Tuning a minibinder against a bacterial GH3 protein

The starting design is an 83-residue minibinder that rests mainly on its first and third helices against a GH3 auxin-responsive promoter family protein from a Bacteroidales bacterium. All structures and binding outcomes here are computed predictions, not measurements.

The target sequence, possibly a single domain: MSAKFLTPLFSLYNKDRLEEIREACAMPYDAQNELLFEMLSDAASTEWGKRYRFSRIHSYDDFRQRLPLQQYEDILPYVQRMMAGEGNLLWPGTCKYFVPAGEKNLASHLLPITRDALMDNFYEGIYDSMAMYLKDKGEDSKLFDSFSLWIGASKRDQVYRNLSNILIKEAPFPQSLFIRPQSPVNKSNAHSELEVLLEESQKGQVSNIQGRPHRYFDFLKYAEQKTGKSGIKNILPQVEVFFHRGKPTRAYLQQAPIQDIDYHASFCTAEGFFGMQGKLGEDAMLLHMDAGIFYEFIPVDAELKAENVVPLEEVQLNQAYRMIISTRAGLWRYLSEGPAIVFVSNRPYKFYIQ

The starting binder: MLSKEEKEERIKLFREFFKQFSKYGDDGFFEFTEEEINKLLSVFFGKGSPRINRKTFRALSDLVEEIKEKKAKKKKKKKKKDK

In silico complex, binder last:
């Protein structure tokens, strides 16, 4: 089964979006400021927006003077109320999903995943990664002629406690037409989940795979054993690229038996979609600066104090920073629990994950 | 950035796209009536320049969810009447 009828729609969307990205990269501080004031306006009527009087914030200086820096312990009381169904706390409306920030010590840090964060940041970032890939490949790519295989998590009891499964479940039209499976696989064990995923991958032509690197390699190994074929290209003949949320490690690259497809990396956690490769073969990532996240930064060796926090225009190249993020999920001046980053250019802003 | 001709071409493209769904009726695809197609187009193009950005796609997604809910309710009512 072919998805060729989708190609004109997505090609048109990508053309307009690539122009927006180019403009944001040329005018990054305007892009960030516009986004900040949109977020403040949208959240002005929330409990948080009323407490800090968002309607009176008219500049970045007002913003940083009025809003405190936050860590998970500071938002926990609000997250608990949001989980209980209370609306209009940190962000307008109610929040349906809460996802662990990470493993181990971070597994108890449940972060809200709002519809606004999904629509304006996570999905936008995933599609922007596709646009960047197409920019590199040009007319040689048939990305939108075929379906996208999205690999979810294997933890059945935690279906909506996992970002990958939420992304499959909540995919908006028209993106949902492109995605397979159309619902998260909910099986009690990893082999049953991988069996269903392989079956879905065979119902139509697949041009690209989306997911975490570990889950991709679990799928590849299962599919090779089940089909007797070696290499992803022999299993999925139309596959061009794996779009992965996470930097490939040396171990994962050694598990790729043949470099018969492209790998395209993004930096995406439960906190947000922060960046993606702007060009195949470049490890530095383009900052995702115009899609639902306002960025501030603190040097990794500095105390968490307002005086040590700088906006994007004041970052120094080749210095390690932790991100302080304000998001459409209701995080406000929140110290990211993810890895530090190092900027290596500023037109456009590109970074390495440390 | 868009010429008048480019805007008209985009409107034709989106109308044809939505019509293809109403014709095919595929599993996992939406069937749209002509009235629904016109409503979907008005999200993009009803008040000026056909600008495609995250806000217009957000409005499109909201409207499609509305249409899905209405069709699901009609299916439930038809099942009750047929009993």
């Amino acid at each position: 089964m072919s998805a060729k009828f989708l190609t004109p729609l997505f090609s048109l969307y990508n053309k307009d979006r690539l122009e927006e990205i180019r403009e944001a990269c040329a005018m990054p501080y305007d892009a960030q400021n516009e986004l900040l004031f949109e977020m403040l306006s949208d959240a002005a009527s929330t409990e948080w927006g009323k407490r800090y009087r968002f309607s009176r914030i008219h500049s970045y200086d007002d913003f940083r003077q009025r809003l405190p820096l936050q860590q998970y312990e500071d938002i926990l009381p609000y997250v608990q109320r949001m989980m209980a169904g209370e609306g209009n706390l940190l962000w307008p409306g109610t929040c349906k999903y809460f996802v662990p920030a990470g493993e181990k010590n971070l597994a108890s840090h449940l972060l809200p995943i709002t519809r606004d964060a999904l629509m304006d940041n996570f999905y936008e970032g995933i599609y922007d990664s596709m646009a960047m890939y197409l920019k590199d490949k040009g007319e040689d790519s048939k990305l939108f002629d075929s379906f996208s295989l999205w690999i979810g998590a294997s933890k059945r009891d935690q279906v909506y406690r996992n970002l990958s499964n939420i992304l499959i479940k909540e995919a908006p039209f028209p993106q949902s037409l492109f995605i397979r499976p159309q619902s998260p696989v909910n099986k009690s064990n990893a082999h049953s989940e991988l069996e269903v995923l392989l079956e879905e991958s065979q119902k139509g032509q697949v041009s690209n795979i989306q997911g975490r690197p570990h889950r991709y390699f679990d799928f590849l190994k299962y599919a090779e054993q089940k089909t007797g074929k070696s290499g992803i290209k022999n299993i999925l003949p139309q596959v061009e690229v794996f779009f992965h949320r996470g930097k490939p490690t040396r171990a994962y690259l050694q598990q790729a038996p043949i470099q018969d497809i492209d790998y395209h990396a993004s930096f995406c956690t439960a906190e947000g979609f922060f960046g993606m490769q702007g060009k195949l073969g470049e490890d530095a990532m383009l900052l995702h600066m115009d899609a639902g996240i306002f960025y501030e930064f603190i040097p990794v060796d500095a105390e968490l104090k307002a005086e040590n926090v700088v906006p994007l225009e004041e970052v120094q190249l080749n210095q390690a920073y932790r991100m302080i993020i304000s998001t459409r999920a209701g995080l406000w001046r929140y110290l990211s629990e993810g890895p530090a980053i190092v900027f290596v250019s500023n037109r456009p802003y590109k970074f390495y994950i440390q | 950035m868009l010429s008048k001709e480019e805007k008209e071409e985009r409107i034709k493209l989106f109308r044809e796209f939505f019509k293809q769904f109403s014709k095919y009726g595929d599993d996992g695809f939406f069937e749209f009536t002509e009235e629904e197609i016109n409503k979907l187009l008005s999200v993009f193009f009803g008040k000026g320049s056909p600008r495609i950005n995250r806000k217009t796609f957000r409005a499109l997604s909201d409207l499609v969810e509305e249409i899905k809910e209405k069709k699901a309710k009609k299916k439930k009512k038809k099942k009750k009447k047929d009993k």

Helix 1 sets Phe14, Phe17 and Phe21 on a hydrophobic target patch that includes Leu9, Leu12 and Phe173. On helix 3, Arg58 forms salt bridges with target Asp116 and Asp120. Each mutant is compared with the parent sequence, the best design so far, and all swaps are in the binder.

Q: What do Gln20Tyr, Phe30Leu and Arg58Phe do?

A: The mutant ranks worse and has no reliable pose. Gln20 and Phe30 make little or no contact in the parent, so the likeliest cause is that phenylalanine cannot replace Arg58's salt bridges.

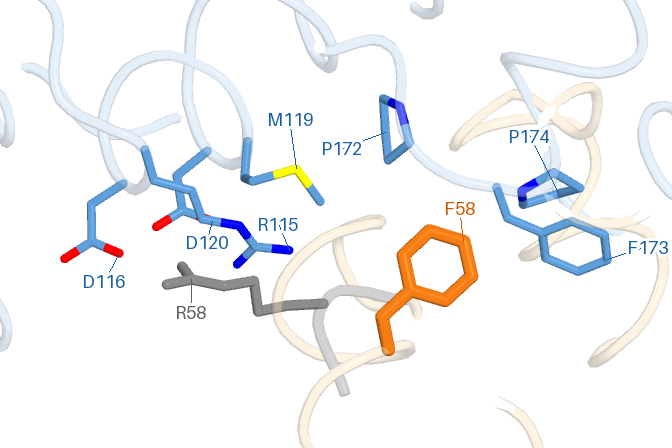
Arg58Phe overlaid on the parent pose near target Asp116 and Asp120, with the old side chain gray, the new one orange and target residues blue. Only one of the repeated predictions is pictured each time, with dashes for its possible hydrogen bonds; the text follows the consensus of the predictions, so the two can differ.

Q: How about Arg54Asp with Arg58Asn?

A: The pair is expected to hurt, and the binder's placement becomes uncertain. Both arginines sit against target Asp120, so removing their positive charges and adding a negative one probably suits this spot poorly.

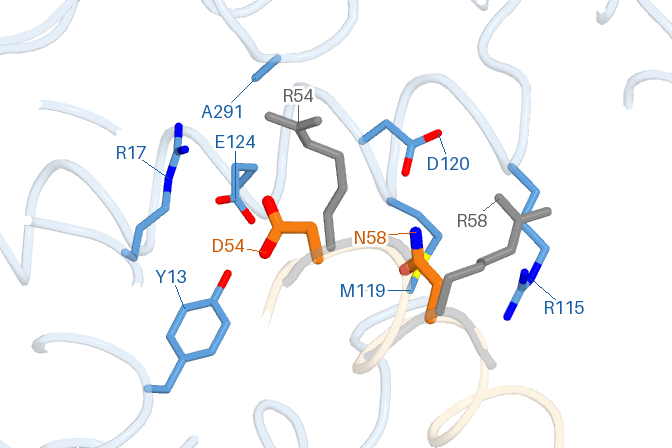
Arg54Asp and Arg58Asn overlaid on the parent pose, near target Arg17, Asp120 and Glu124.

Q: And Phe29Ile with Arg58Asp?

A: This is predicted to diminish binding, and no dependable pose emerges. Phe29 lies in a loop without steady target contact, while Asp58 would presumably repel the target aspartates that arginine attracts.

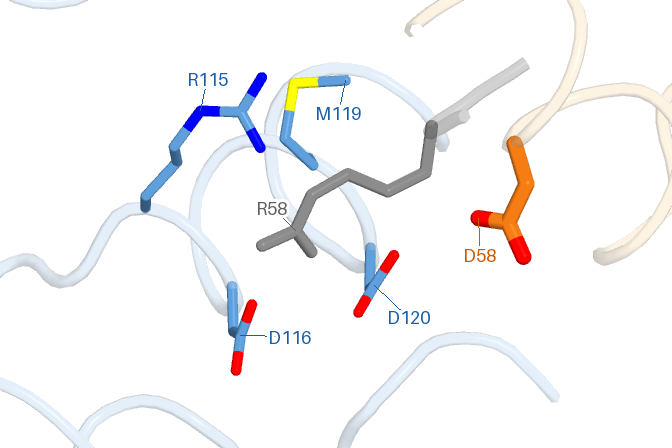
Arg58Asp overlaid on the parent pose beside target Asp116 and Asp120.

Q: What happens with Asn53Tyr and Ser61Tyr?

A: The mutant ranks worse, with no settled placement. On helix 3, Asn53 only grazes target Glu20, and Ser61 brushes target Arg115, Pro172 and Phe173. Rigid rings may fit poorly at one or both sites.

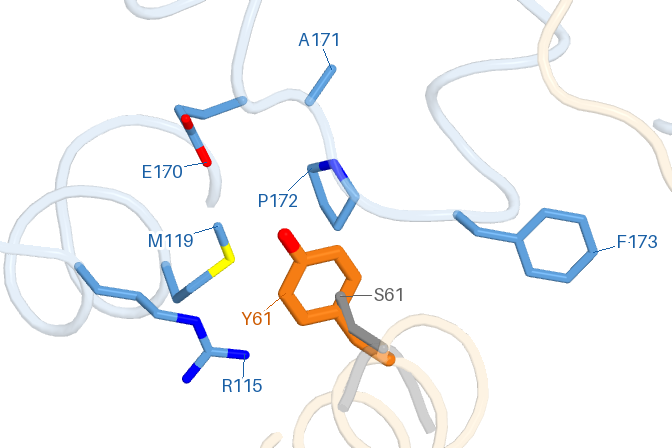
Ser61Tyr near target Arg115, Pro172 and Phe173.

Q: What about Phe17Trp with Ser61Asp?

A: The modelled interface improves, and this becomes the parent sequence. Trp17 keeps hydrophobic contact with target Phe5 and Leu9 and adds a hydrogen bond to the Phe5 backbone, which a phenylalanine ring cannot offer. Asp61 gains a salt bridge with target Arg115 and a hydrogen bond to the backbone of target Phe173. Either swap could be responsible.

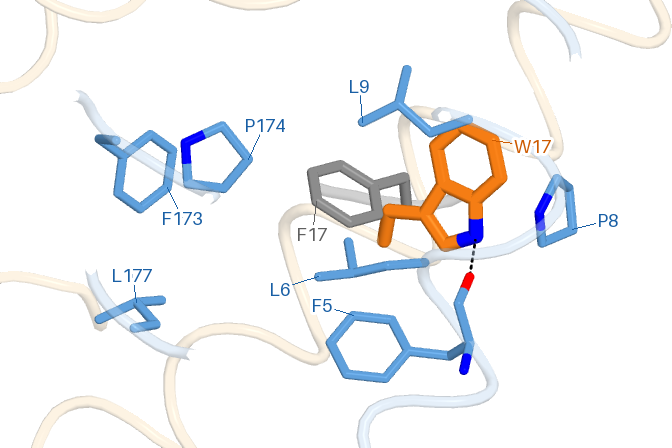
Phe17Trp among target Phe5, Pro8 and Leu9.

Q: How do Phe14Tyr, Gln20Ile, Leu60Phe and Asp62Glu fare?

A: They are predicted to be deleterious. In the parent, the first three positions touch the hydrophobic patch, and Asp62 pairs with target Arg115. Without a trustworthy pose, the contacts cannot identify a culprit.

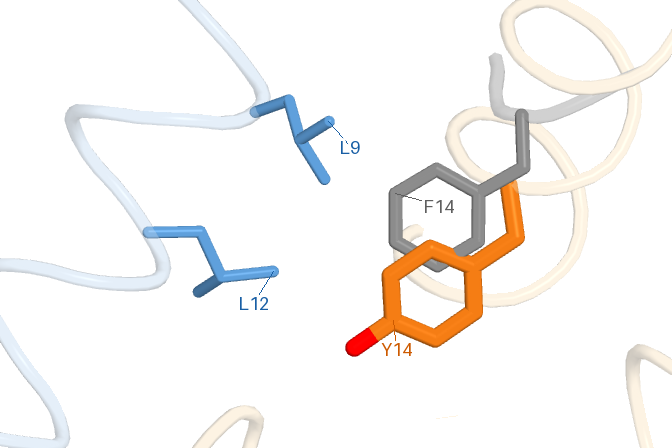
Phe14Tyr beside target Leu9 and Leu12.

Q: What if Phe14Tyr comes with Ile52Lys and Asn53Ala?

A: This mutant ranks better, and all three swaps carry forward. Tyr14 keeps its packing and hydrogen-bonds to the backbone of target Pro8. Loop position 52 trades target Leu12 and Tyr13 for a salt bridge with target Glu34. Ala53 nestles against target Asp16 and Arg17, its backbone hydrogen-bonding to target Glu20. The added polar contacts may together explain the gain.

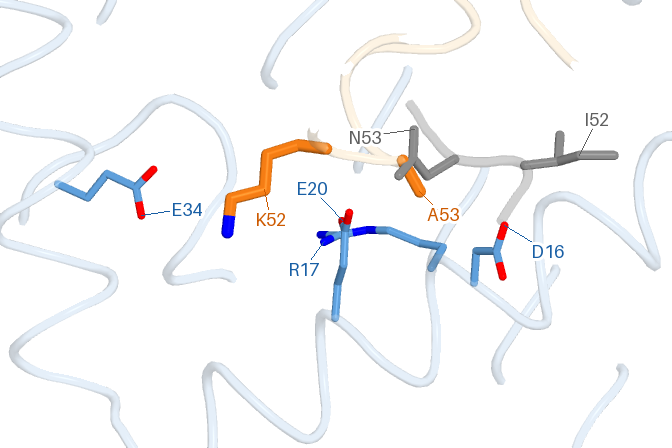
Ile52Lys and Asn53Ala near target Asp16, Arg17, Glu20 and Glu34, with the old binder overlaid on the new pose.

Q: What comes of Phe45Tyr, Lys52Arg, Arg54Gln and Leu60Phe?

A: The modelled interface deteriorates sharply. Gln54 lacks arginine's salt bridge to target Glu38, which Arg52 takes up at the expense of target Glu34. On helix 2, Tyr45 loses touch with target Leu12. These losses may outweigh Phe60's added contact with target Pro174.

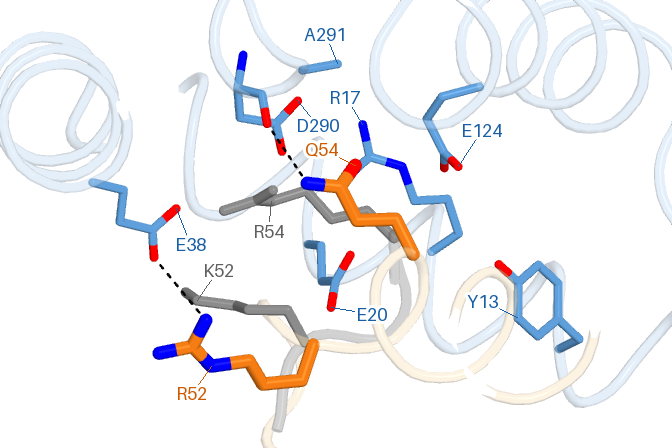
Arg54Gln and Lys52Arg near target Glu20, Glu38 and Glu124.

Q: How about Leu13Tyr, Lys23Arg, Lys52Ile and Ala53Glu?

A: The mutant ranks far worse and cannot be placed reliably. Ile52 cannot form lysine's salt bridge, and Glu53 may be repelled by target Asp16 and Glu20. Replacing Leu13, which touches target Pro8, could also matter, whereas Lys23 has no steady contact to lose.

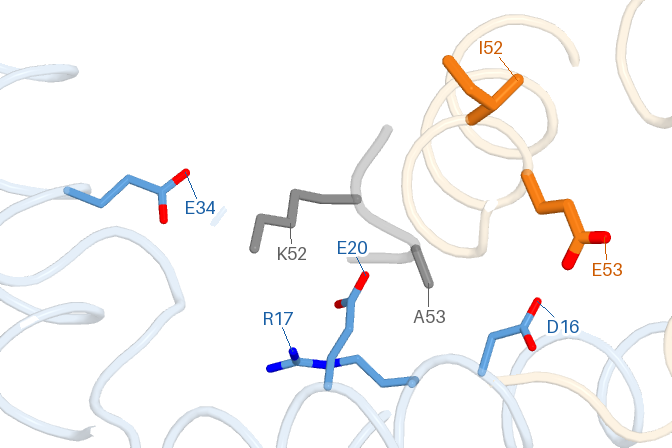
Ala53Glu and Lys52Ile overlaid on the parent pose, near target Asp16, Glu20 and Glu34.

Q: What do Arg10Asp, Leu13Lys, Ala53Ser and Phe57Met do?

A: They are expected to hurt badly, leaving the pose unresolved. Lys13 puts a charge where leucine meets target Pro8, and Met57 replaces a ring lying against target Phe10, Tyr13 and Tyr127. Both are plausible costs, but neither is isolated.

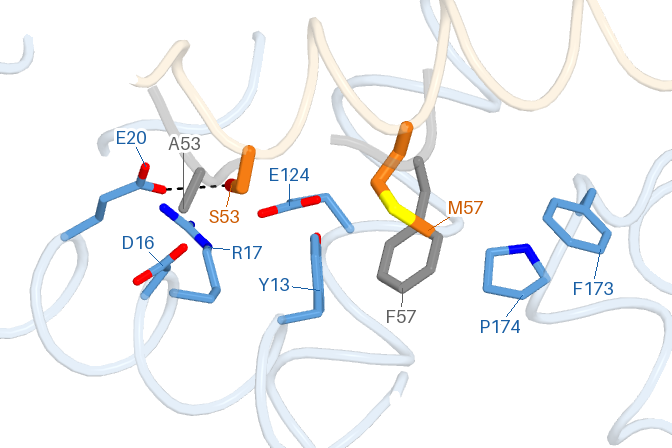
Phe57Met and Ala53Ser near target Tyr13, Arg17 and Pro174.

Q: And Arg10Lys, Gln20Asp and Leu60Phe?

A: These are predicted to diminish binding greatly. Lys10 loses a faint contact with target Leu12, and Asp20 leaves target Phe5, perhaps because charge suits that surface poorly. Phe60 again reaches target Pro174, but helix 1 gives up contacts with target Phe178.

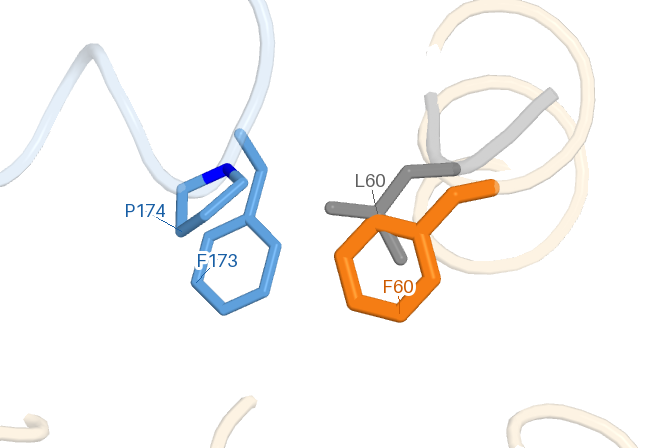
Leu60Phe beside target Phe173 and Pro174.

Q: What happens with Tyr14Phe, Tyr24Phe, Ala53Arg and Phe57Leu?

A: The set is predicted to boost binding and joins the parent sequence. Arg53 lies along target Phe10, Tyr13 and Tyr127 and forms salt bridges with target Glu124 and Asp128, despite the target's nearby Arg17. The smaller Leu57 touches target Leu9 and Tyr127, possibly making room for the arginine. Phe24 gains target Phe147 and a backbone hydrogen bond to target Gln182, while Phe14 gives up tyrosine's hydrogen bond.

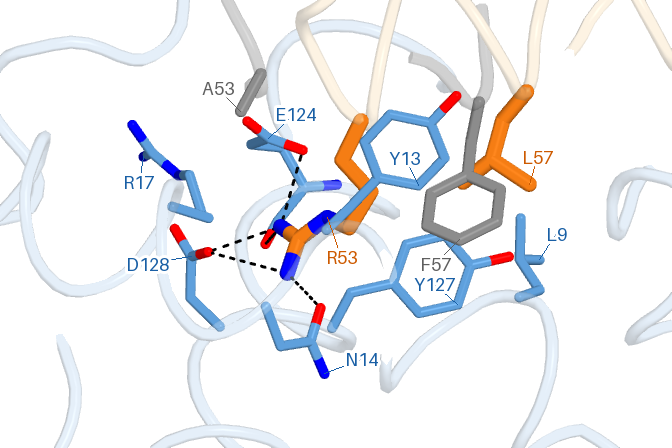
Ala53Arg and Phe57Leu among target Tyr13, Glu124, Tyr127 and Asp128.

Q: How do Trp17Phe, Phe21Val and Leu57Phe fare?

A: The mutant ranks worse, and its pose shifts. Phe17 loses the hydrogen bond to target Phe5, the short Val21 no longer reaches target Pro174 or Phe178, and position 57 moves off target Leu9 and Tyr127.

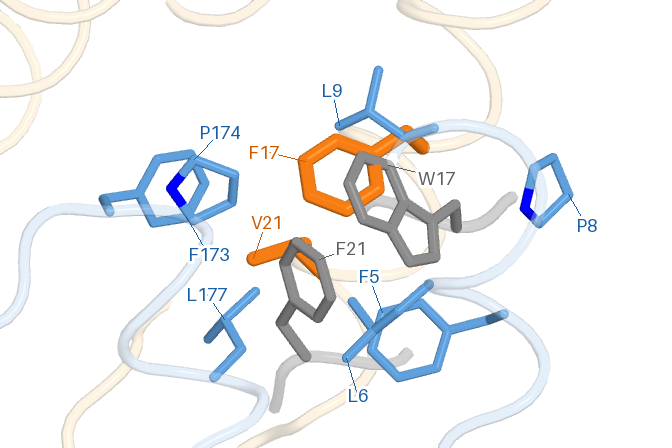
Trp17Phe and Phe21Val near target Phe5, Phe173 and Leu177.

Q: What about just Trp17Phe and Leu57Phe?

A: This too is predicted to be deleterious, so a loss occurs even without Val21. The tryptophan hydrogen bond is again missing, and the binder's Phe21 slips off target Pro174 and Phe178. Phe57 keeps leucine's partners, but its bulk may share the blame.

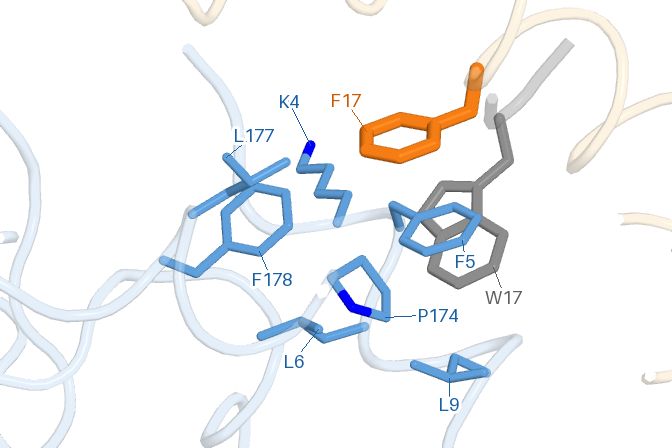
Trp17Phe near target Phe5, Leu9 and Phe178.

Q: What comes of Arg53Ala with Arg54Met?

A: The mutant ranks far worse, with no credible pose. Neutral side chains cannot replace Arg53's salt bridges, or those from Arg54 to target Glu38 and Asp120, which probably explains the drop.

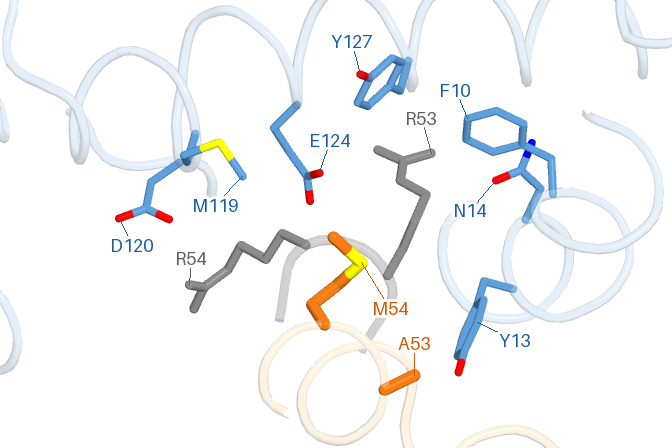
Arg53Ala and Arg54Met overlaid on the parent pose, near target Asp120, Glu124 and Tyr127.

The best design carries Phe17Trp, Tyr24Phe, Ile52Lys, Asn53Arg, Phe57Leu and Ser61Asp. It ranks far better than the start, and its interface is predicted with confidence.

Its sequence: MLSKEEKEERIKLFREWFKQFSKFGDDGFFEFTEEEINKLLSVFFGKGSPRKRRKTLRALDDLVEEIKEKKAKKKKKKKKKDK

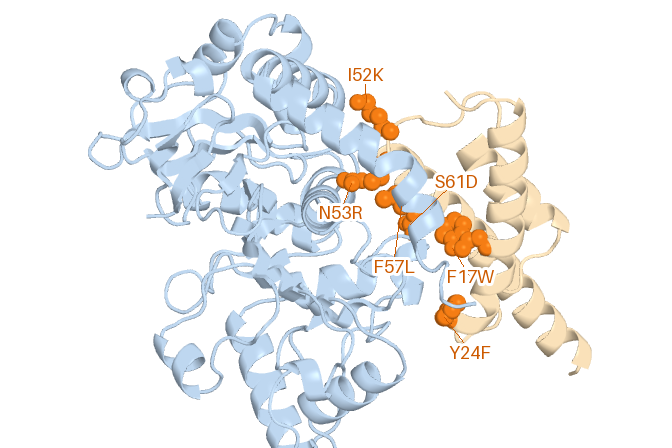
The final complex, with the target pale blue, the binder pale orange and side chains that differ from the start as orange spheres.

For this target's hydrophobic patch, the predictions favor an aromatic face on binder helix 1: Phe14, Phe21, Phe24 and a Trp17 that also hydrogen-bonds. On helix 3 they favor matched charges, with arginines at 53, 54 and 58 facing the target's acidic residues and aspartates at 61 and 62 facing target Arg115, plus leucines at 57 and 60 for packing.

They disfavor every mutant that replaces Arg54 or Arg58, alters Leu13 or Gln20, or enlarges Leu60 to phenylalanine. Since the swaps come in groups, these are patterns rather than single-residue rules, but they suggest keeping the salt bridges intact and charges off the hydrophobic patch.